A patch of β-strands and adjoining loops on the WH1 domain of human Sprouty-related, EVH1 domain-containing protein 2 is the surface this 91-residue minibinder covers. All structures and binding outcomes here are computed, not measured.

Target sequence: THPDDDSYIVRVKAVVMTRDDSSGGWFPQEGGGISRVGVCKVMHPEGNGRSGFLIHGERQKDKLVVLECYVRKDLVYTKANPTFHHWKVDNRKFGLTFQSPADARAFDRGVRKAIEDL

Starting binder, the initial lead: GLEEKAKIFKIKGEKKAFLKIIDKDKGSEYYYEQNEGKVNALRKYEEIKDVIVELRLEYDGETKIFFFDNVKEAKKFLEVLFKEVKKRRSQ

Backbone model:
């Protein structure tokens, strides 16, 4: 999925991290590299005129979509350190290592705003 | 598992591994350059409850950063990583 540039409320560069629950570790996603990651305002899939929000990531080197996560009220967001954040939706875990604390804070604000606007 | 992940992210030849242990309750940070002989010393930090562990691997101008929920798991990964380095050097 490739949302329009105008649909992003925040967009930053980050490395997508993969969770391994058995080891308690977060590992750079296989294939690696920097992705453009953001929060997009989208139309609800059921077409009821309600808006939703999608956390979307596209790897820079090949434009592959490497992160898709709809924002939900029950999203649990953790700021593990100034440049590493992760969140959980249901039993699915997602993580990002940002290039700067400023980028991390901007992304955090975007996710929080999306949750408030649901 | 851990062994497959260690192989995927393993740095060829001599590698530099740096571990940062962040005790979020106390706001303390501990820094260690890691090698096989120093890994067991990490045991004293395994009791920190509210921790994030950052592992930094540097190889040939590249840096890979890993995070672990606790020191015990980071220690296990390092043990596997160093074992694989020894294995390659003997080949």
């Amino acid at each position: 999925t490739h949302p329009d540039d105008d649909s992003y409320i925040v967009r930053v560069k980050a490395v997508v991290m993969t969770r391994d629950d058995s080891s308690g570790g977060w590992f750079p996603q296989e294939g690696g590299g920097i992705s453009r990651v953001g929060v997009c305002k989208v139309m609800h899939p059921e077409g009821n005129g309600r808006s939703g929000f999608l956390i979307h990531g596209e790897r820079q080197k090949d434009k592959l979509v490497v992160l898709e996560c709809y924002v939900r009220k029950d999203l649990v967001y953790t700021k593990a350190n100034p440049t590493f954040h992760h969140w959980k939706v249901d039993n699915r875990k997602f993580g990002l290592t940002f290039q700067s604390p400023a980028d991390a804070r901007a992304f955090d604000r975007g996710v929080r705003k999306a949750i408030e606007d649901l | 598992g851990l062994e497959e992940k260690a192989k995927i992210f393993k740095i060829k030849g001599e590698k530099k591994a740096f571990l940062k242990i962040i005790d979020k309750d106390k706001g303390s940070e501990y820094y260690y350059e890691q090698n096989e002989g120093k890994v067991n010393a990490l045991r004293k930090y395994e009791e920190i409850k509210d921790v994030i562990v950052e592992l930094r691997l540097e190889y040939d101008g590249e840096t890979k950063i890993f995070f672990f929920d606790n020191v015990k798991e980071a220690k296990k990964f390092l043990e596997v990583l160093f074992k694989e380095v020894k294995k390659r050097r003997s080949q």

Problem: Binder Glu73, in helix 3, rests against target Ser23. Is Glu73Gly worth synthesizing for tighter binding?

Solution: Very likely; predicted binding is far stronger, and this design becomes the current lead. Glycine only grazes Ser23, while binder Asn70 gains a hydrogen bond to that residue's backbone. Removing the side chain may let the target loop settle closer.

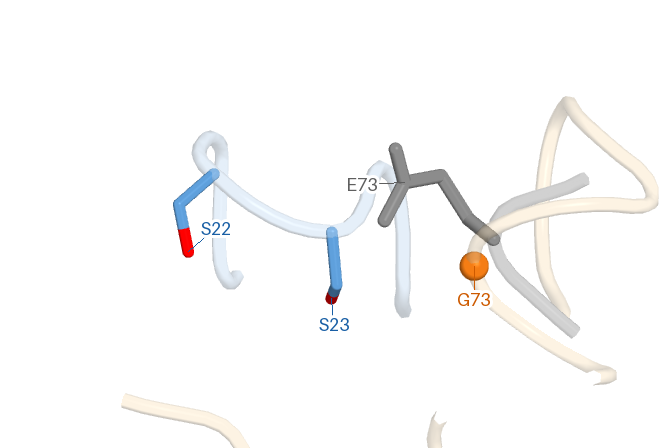
Glu73Gly is shown by target Ser22 and Ser23, with the old side chain gray, the new residue orange and target residues blue. In every panel, a dashed line is a polar contact in that particular model; the text follows the consensus of the predictions, so the two can differ.

Problem: Binder Phe67, in strand 4, contacts target Met17, Trp26, Phe84 and Thr97, while binder Gly73 grazes target Ser23. Does Phe67Asn with Gly73His enhance affinity over the current lead?

Solution: No, predicted affinity is diminished, so the lead stands. Asn67 hydrogen-bonds to target Asn81 but packs only against Phe84. His73 bonds to the Ser23 backbone, and binder Asn70 stops doing so. Either substitution could be responsible.

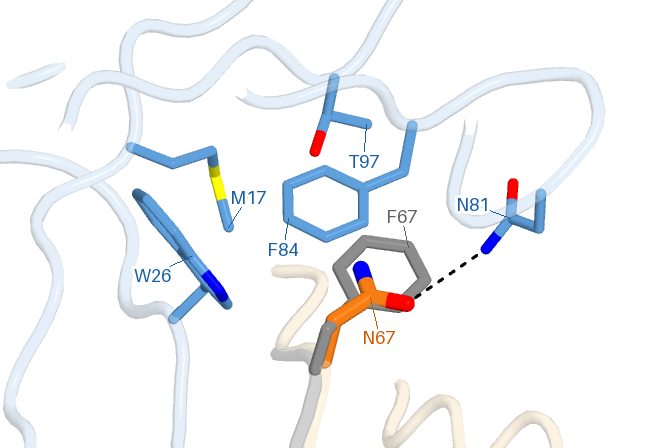
Phe67Asn is shown with target Met17, Trp26, Asn81, Phe84 and Thr97.

Problem: Binder Ile52, in strand 3, touches target Phe84. Is Ile52Leu a stronger or weaker binder than the current lead?

Solution: Stronger, by prediction, and it is carried forward. Leu52 lies against target Ala80 and Asn81 instead; its different branching probably suits that patch.

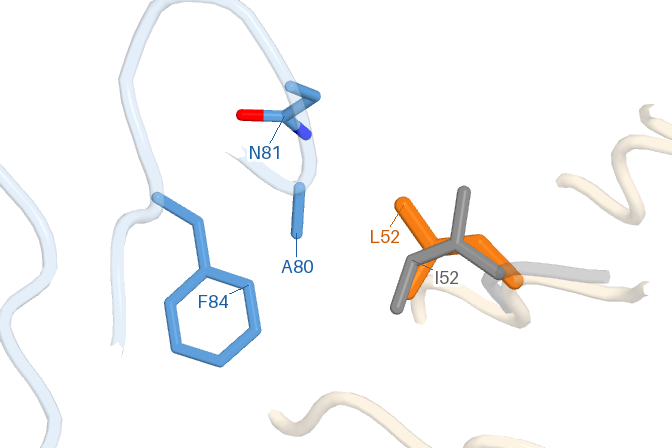
Ile52Leu is shown with target Ala80, Asn81 and Phe84.

Problem: Binder Ile8, in helix 1, touches target Glu30; binder Ala41, in helix 2, has no lasting target contact. Does Ile8Gln with Ala41Glu improve complementarity?

Solution: Yes, modelled binding improves slightly, and both are kept. Gln8 still touches Glu30, and Glu41 finds no partner. An amide may suit the acidic neighbor better, though neither substitution is tested alone.

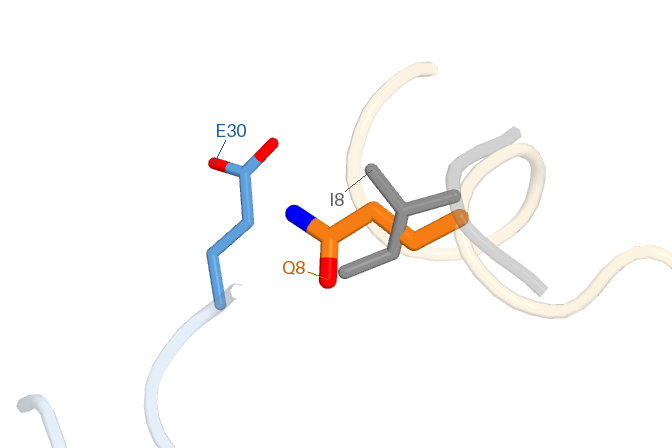
Ile8Gln is shown with target Glu30.

Problem: Binder Gln34 occupies a loop without steady target contact. Is Gln34Ile worth making for tighter binding?

Solution: Probably not; predicted binding looks unchanged, and the lead stays. Isoleucine does not engage the target either.

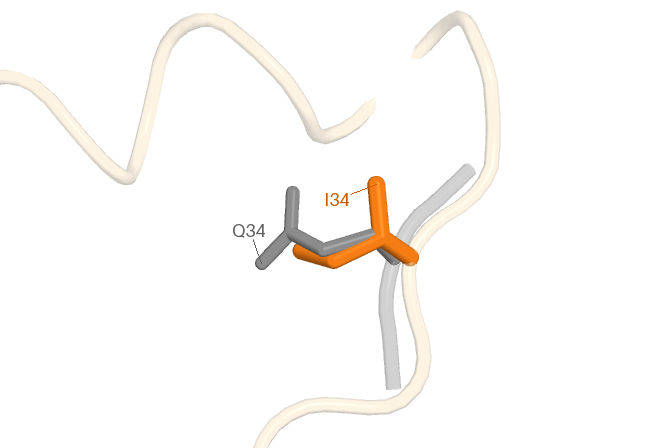
Gln34Ile is shown, with no target residue close enough to draw.

Problem: Binder Phe66, in strand 4, lies against target Phe27 and Pro28. Does Phe66Gly show enhanced affinity?

Solution: No, computed affinity falls, and the design is dropped. Glycine merely brushes target Met17 and Trp26. New hydrogen bonds elsewhere apparently cannot replace the lost nonpolar packing.

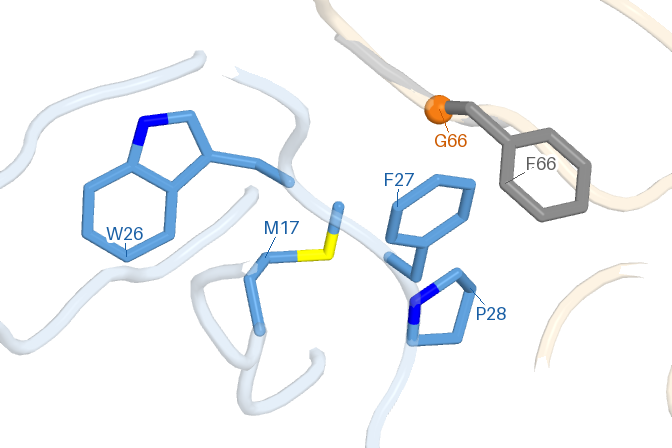
Phe66Gly is shown with target Met17, Trp26, Phe27 and Pro28.

Problem: In binder strand 4, Ile65 grazes target Met17 and Pro28, while Phe68 covers target Gly25 and Phe27. Does Ile65Ser with Phe68Gln bind more strongly or more weakly?

Solution: Far more weakly, by prediction, so neither is kept. Ser65 retains the light contacts. Gln68 hydrogen-bonds to the Gly25 backbone but leaves Phe27, and binder Glu4 nears the like-charged target Glu30. Lost aromatic packing is a plausible cause, though Ser65 may contribute.

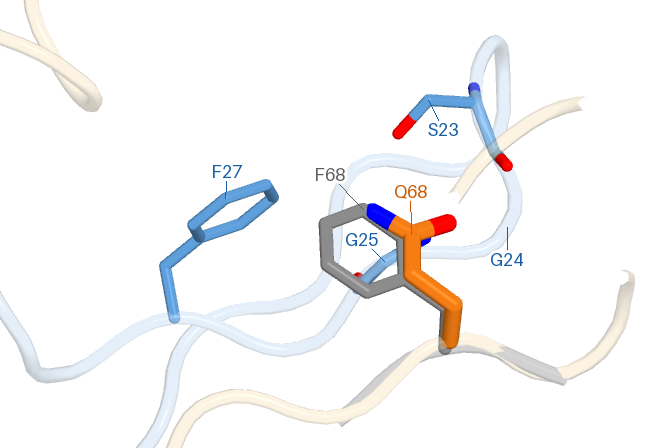
Phe68Gln is shown with target Ser23, Gly24, Gly25 and Phe27.

Problem: Binder Gln8 touches target Glu30, and binder Gly73 skims target Ser23. Does Gln8His with Gly73Tyr improve the fit?

Solution: No, predicted binding worsens greatly, and the lead holds. His8 still meets Glu30, while Tyr73 presses on Ser23 and binder Asn70 loses its hydrogen bond. The bulky tyrosine may hold the target loop away, but histidine's share is unknown.

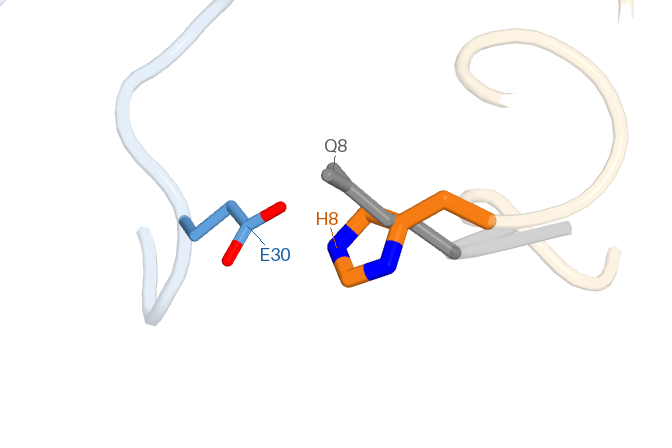
Gln8His is shown with target Glu30.

Problem: Binder Phe67 sits among target Met17, Trp26 and Phe84, with binder Gly73 just reaching target Ser23. Is Phe67Tyr with Gly73Ala worth synthesizing?

Solution: No, it is expected to bind worse and is set aside. Tyr67 trades contact with Met17 for a hydrogen bond to target Asn81. Ala73 brushes target Ser23 and Gly24, and the bond from binder Asn70 disappears again. Even a methyl group may intrude there, although this pairing cannot prove it.

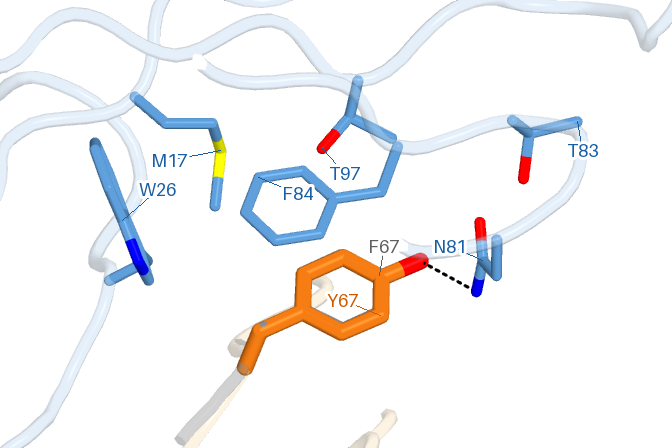
Phe67Tyr is shown with target Met17, Trp26, Asn81, Thr83, Phe84 and Thr97.

Problem: Binder Glu54, in strand 3, lacks a steady target partner; binder Phe77, in helix 3, meets target Phe27. Does Glu54His with Phe77Ser enhance affinity?

Solution: No, modelled affinity is diminished, and the lead remains. His54 makes no lasting contact, and Ser77 scarcely reaches target Ser23 and Phe27. Losing the ring against Phe27 seems the likelier cause.

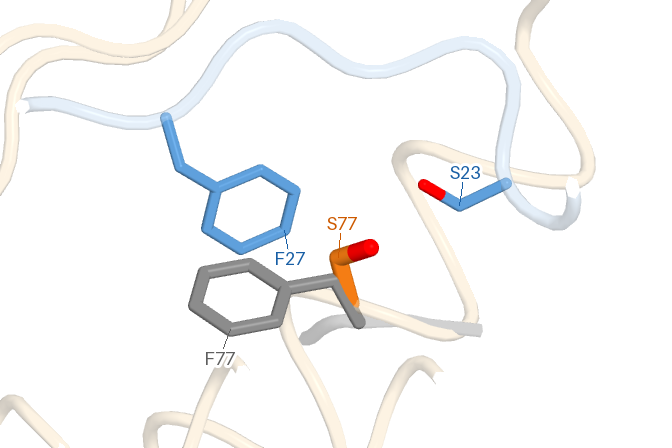
Phe77Ser is shown with target Ser23 and Phe27.

Problem: Binder Gln8 contacts target Glu30, and binder Phe68 covers target Gly25 and Phe27. Is Gln8Asn with Phe68Asn stronger or weaker than the current lead?

Solution: Weaker, in the prediction, so both are discarded. Asn8 hardly reaches Glu30. Asn68 hydrogen-bonds to the backbone of target Ser23 and rests on target Gly24 and Gly25, abandoning Phe27. Again, an amide seems a poor replacement for the ring, though both substitutions could matter.

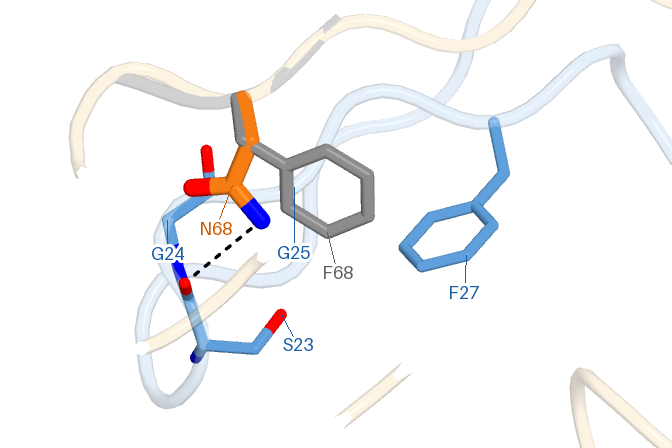
Phe68Asn is shown with target Ser23, Gly24, Gly25 and Phe27.

Problem: Binder Phe66 touches target Phe27 and Pro28; binder Phe67 touches target Met17, Trp26 and Phe84. Does Phe66Leu with Phe67Tyr improve complementarity?

Solution: Yes, predicted binding improves slightly, making this the current lead. Leu66 keeps both partners, suggesting that an aliphatic side chain suffices. Tyr67 packs only against Phe84, but keeps the backbone pairing with Trp26 and hydrogen-bonds to target Asn81. The credit cannot be divided, yet tyrosine's presence here hints that Ala73 hurt the earlier Tyr67 design.

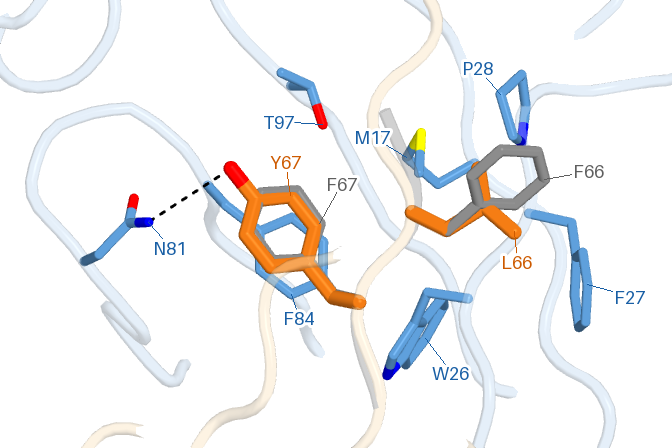
Phe66Leu and Phe67Tyr are shown with target Met17, Trp26, Phe27, Pro28, Asn81, Phe84 and Thr97.

Problem: Binder Lys20, in strand 1, and binder Lys64, in strand 4, make no lasting target contact. Is Lys20Arg with Lys64Val worth making?

Solution: Probably not; computed binding is about the same, so the lead stays. Arg20 remains unengaged, and Val64 reaches target Pro28 without evident benefit.

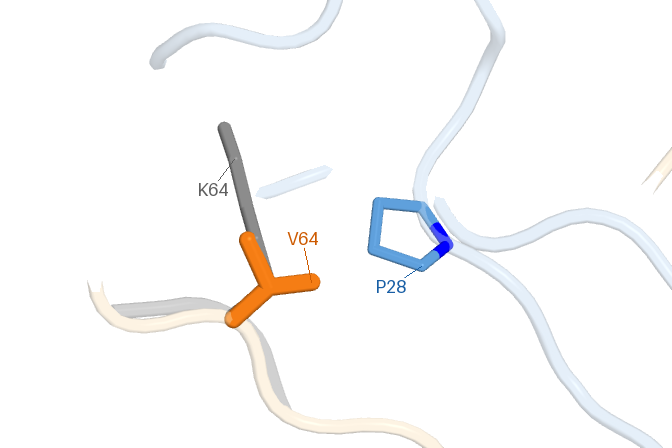
Lys64Val is shown with target Pro28.

Problem: Binder Lys5, in helix 1, leans on target Phe27. Does Lys5Trp show enhanced affinity?

Solution: No, predicted affinity is comparable, and lysine is retained. Trp5 spreads across target Thr18, Asp20 and Phe27, but binder Tyr67 loses its hydrogen bond to target Asn81. The gain and loss may cancel.

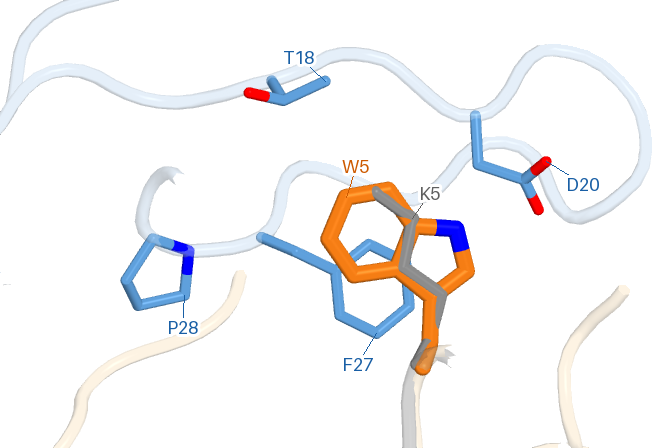
Lys5Trp is shown with target Thr18, Asp20, Phe27 and Pro28.

Problem: Binder Gly73 makes only glancing contact with target Ser23. Is Gly73Ser a stronger or weaker binder?

Solution: Weaker, by prediction, so glycine stays. Ser73 hydrogen-bonds to the Ser23 backbone, while binder Asn70 and Tyr67 lose their bonds to target Ser23 and Asn81, respectively. This lone substitution suggests that even a small side chain disturbs the fit.

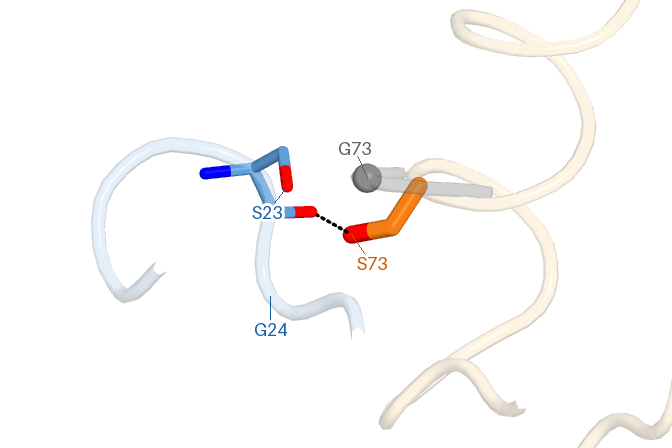
Gly73Ser is shown with target Ser23 and Gly24.

The best design overall carries Ile8Gln, Ala41Glu, Ile52Leu, Phe66Leu, Phe67Tyr and Glu73Gly, and is predicted, with a confidently modelled interface, to bind far better than the start.

Final sequence: GLEEKAKQFKIKGEKKAFLKIIDKDKGSEYYYEQNEGKVNELRKYEEIKDVLVELRLEYDGETKILYFDNVKGAKKFLEVLFKEVKKRRSQ

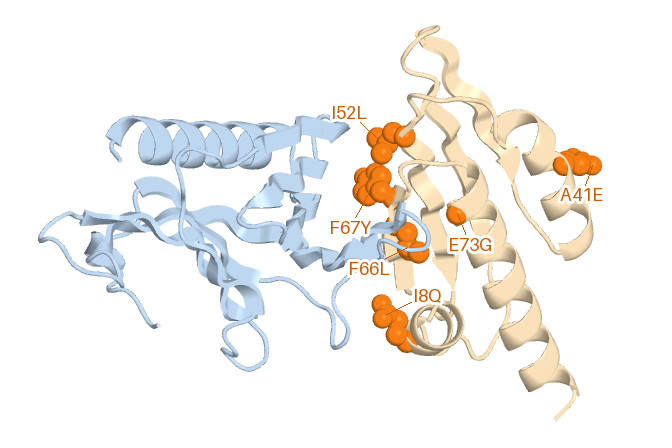
The final complex is shown with the target pale blue, the binder pale orange and side chains that differ from the start as orange spheres.

The predictions favor a binder whose backbone pairs with target Trp26 and Gly24 through positions 67 and 69, with binder Asp69 forming a salt bridge to target Arg19. Around target Phe27 and Pro28, they favor nonpolar binder side chains: leucine or phenylalanine at 66, and phenylalanine at 68 and 77. Binder position 67 appears to suit an aromatic ring against target Phe84, and 52 suits leucine against target Ala80 and Asn81. Glutamine at binder position 8, beside target Glu30, is a more tentative preference.

The clearest preference is glycine at binder position 73, the only residue tried there that leaves binder Asn70 bonded to target Ser23. The predictions argue against adding a side chain there, and against trading the binder's central nonpolar residues for small or amide side chains, even when new hydrogen bonds form.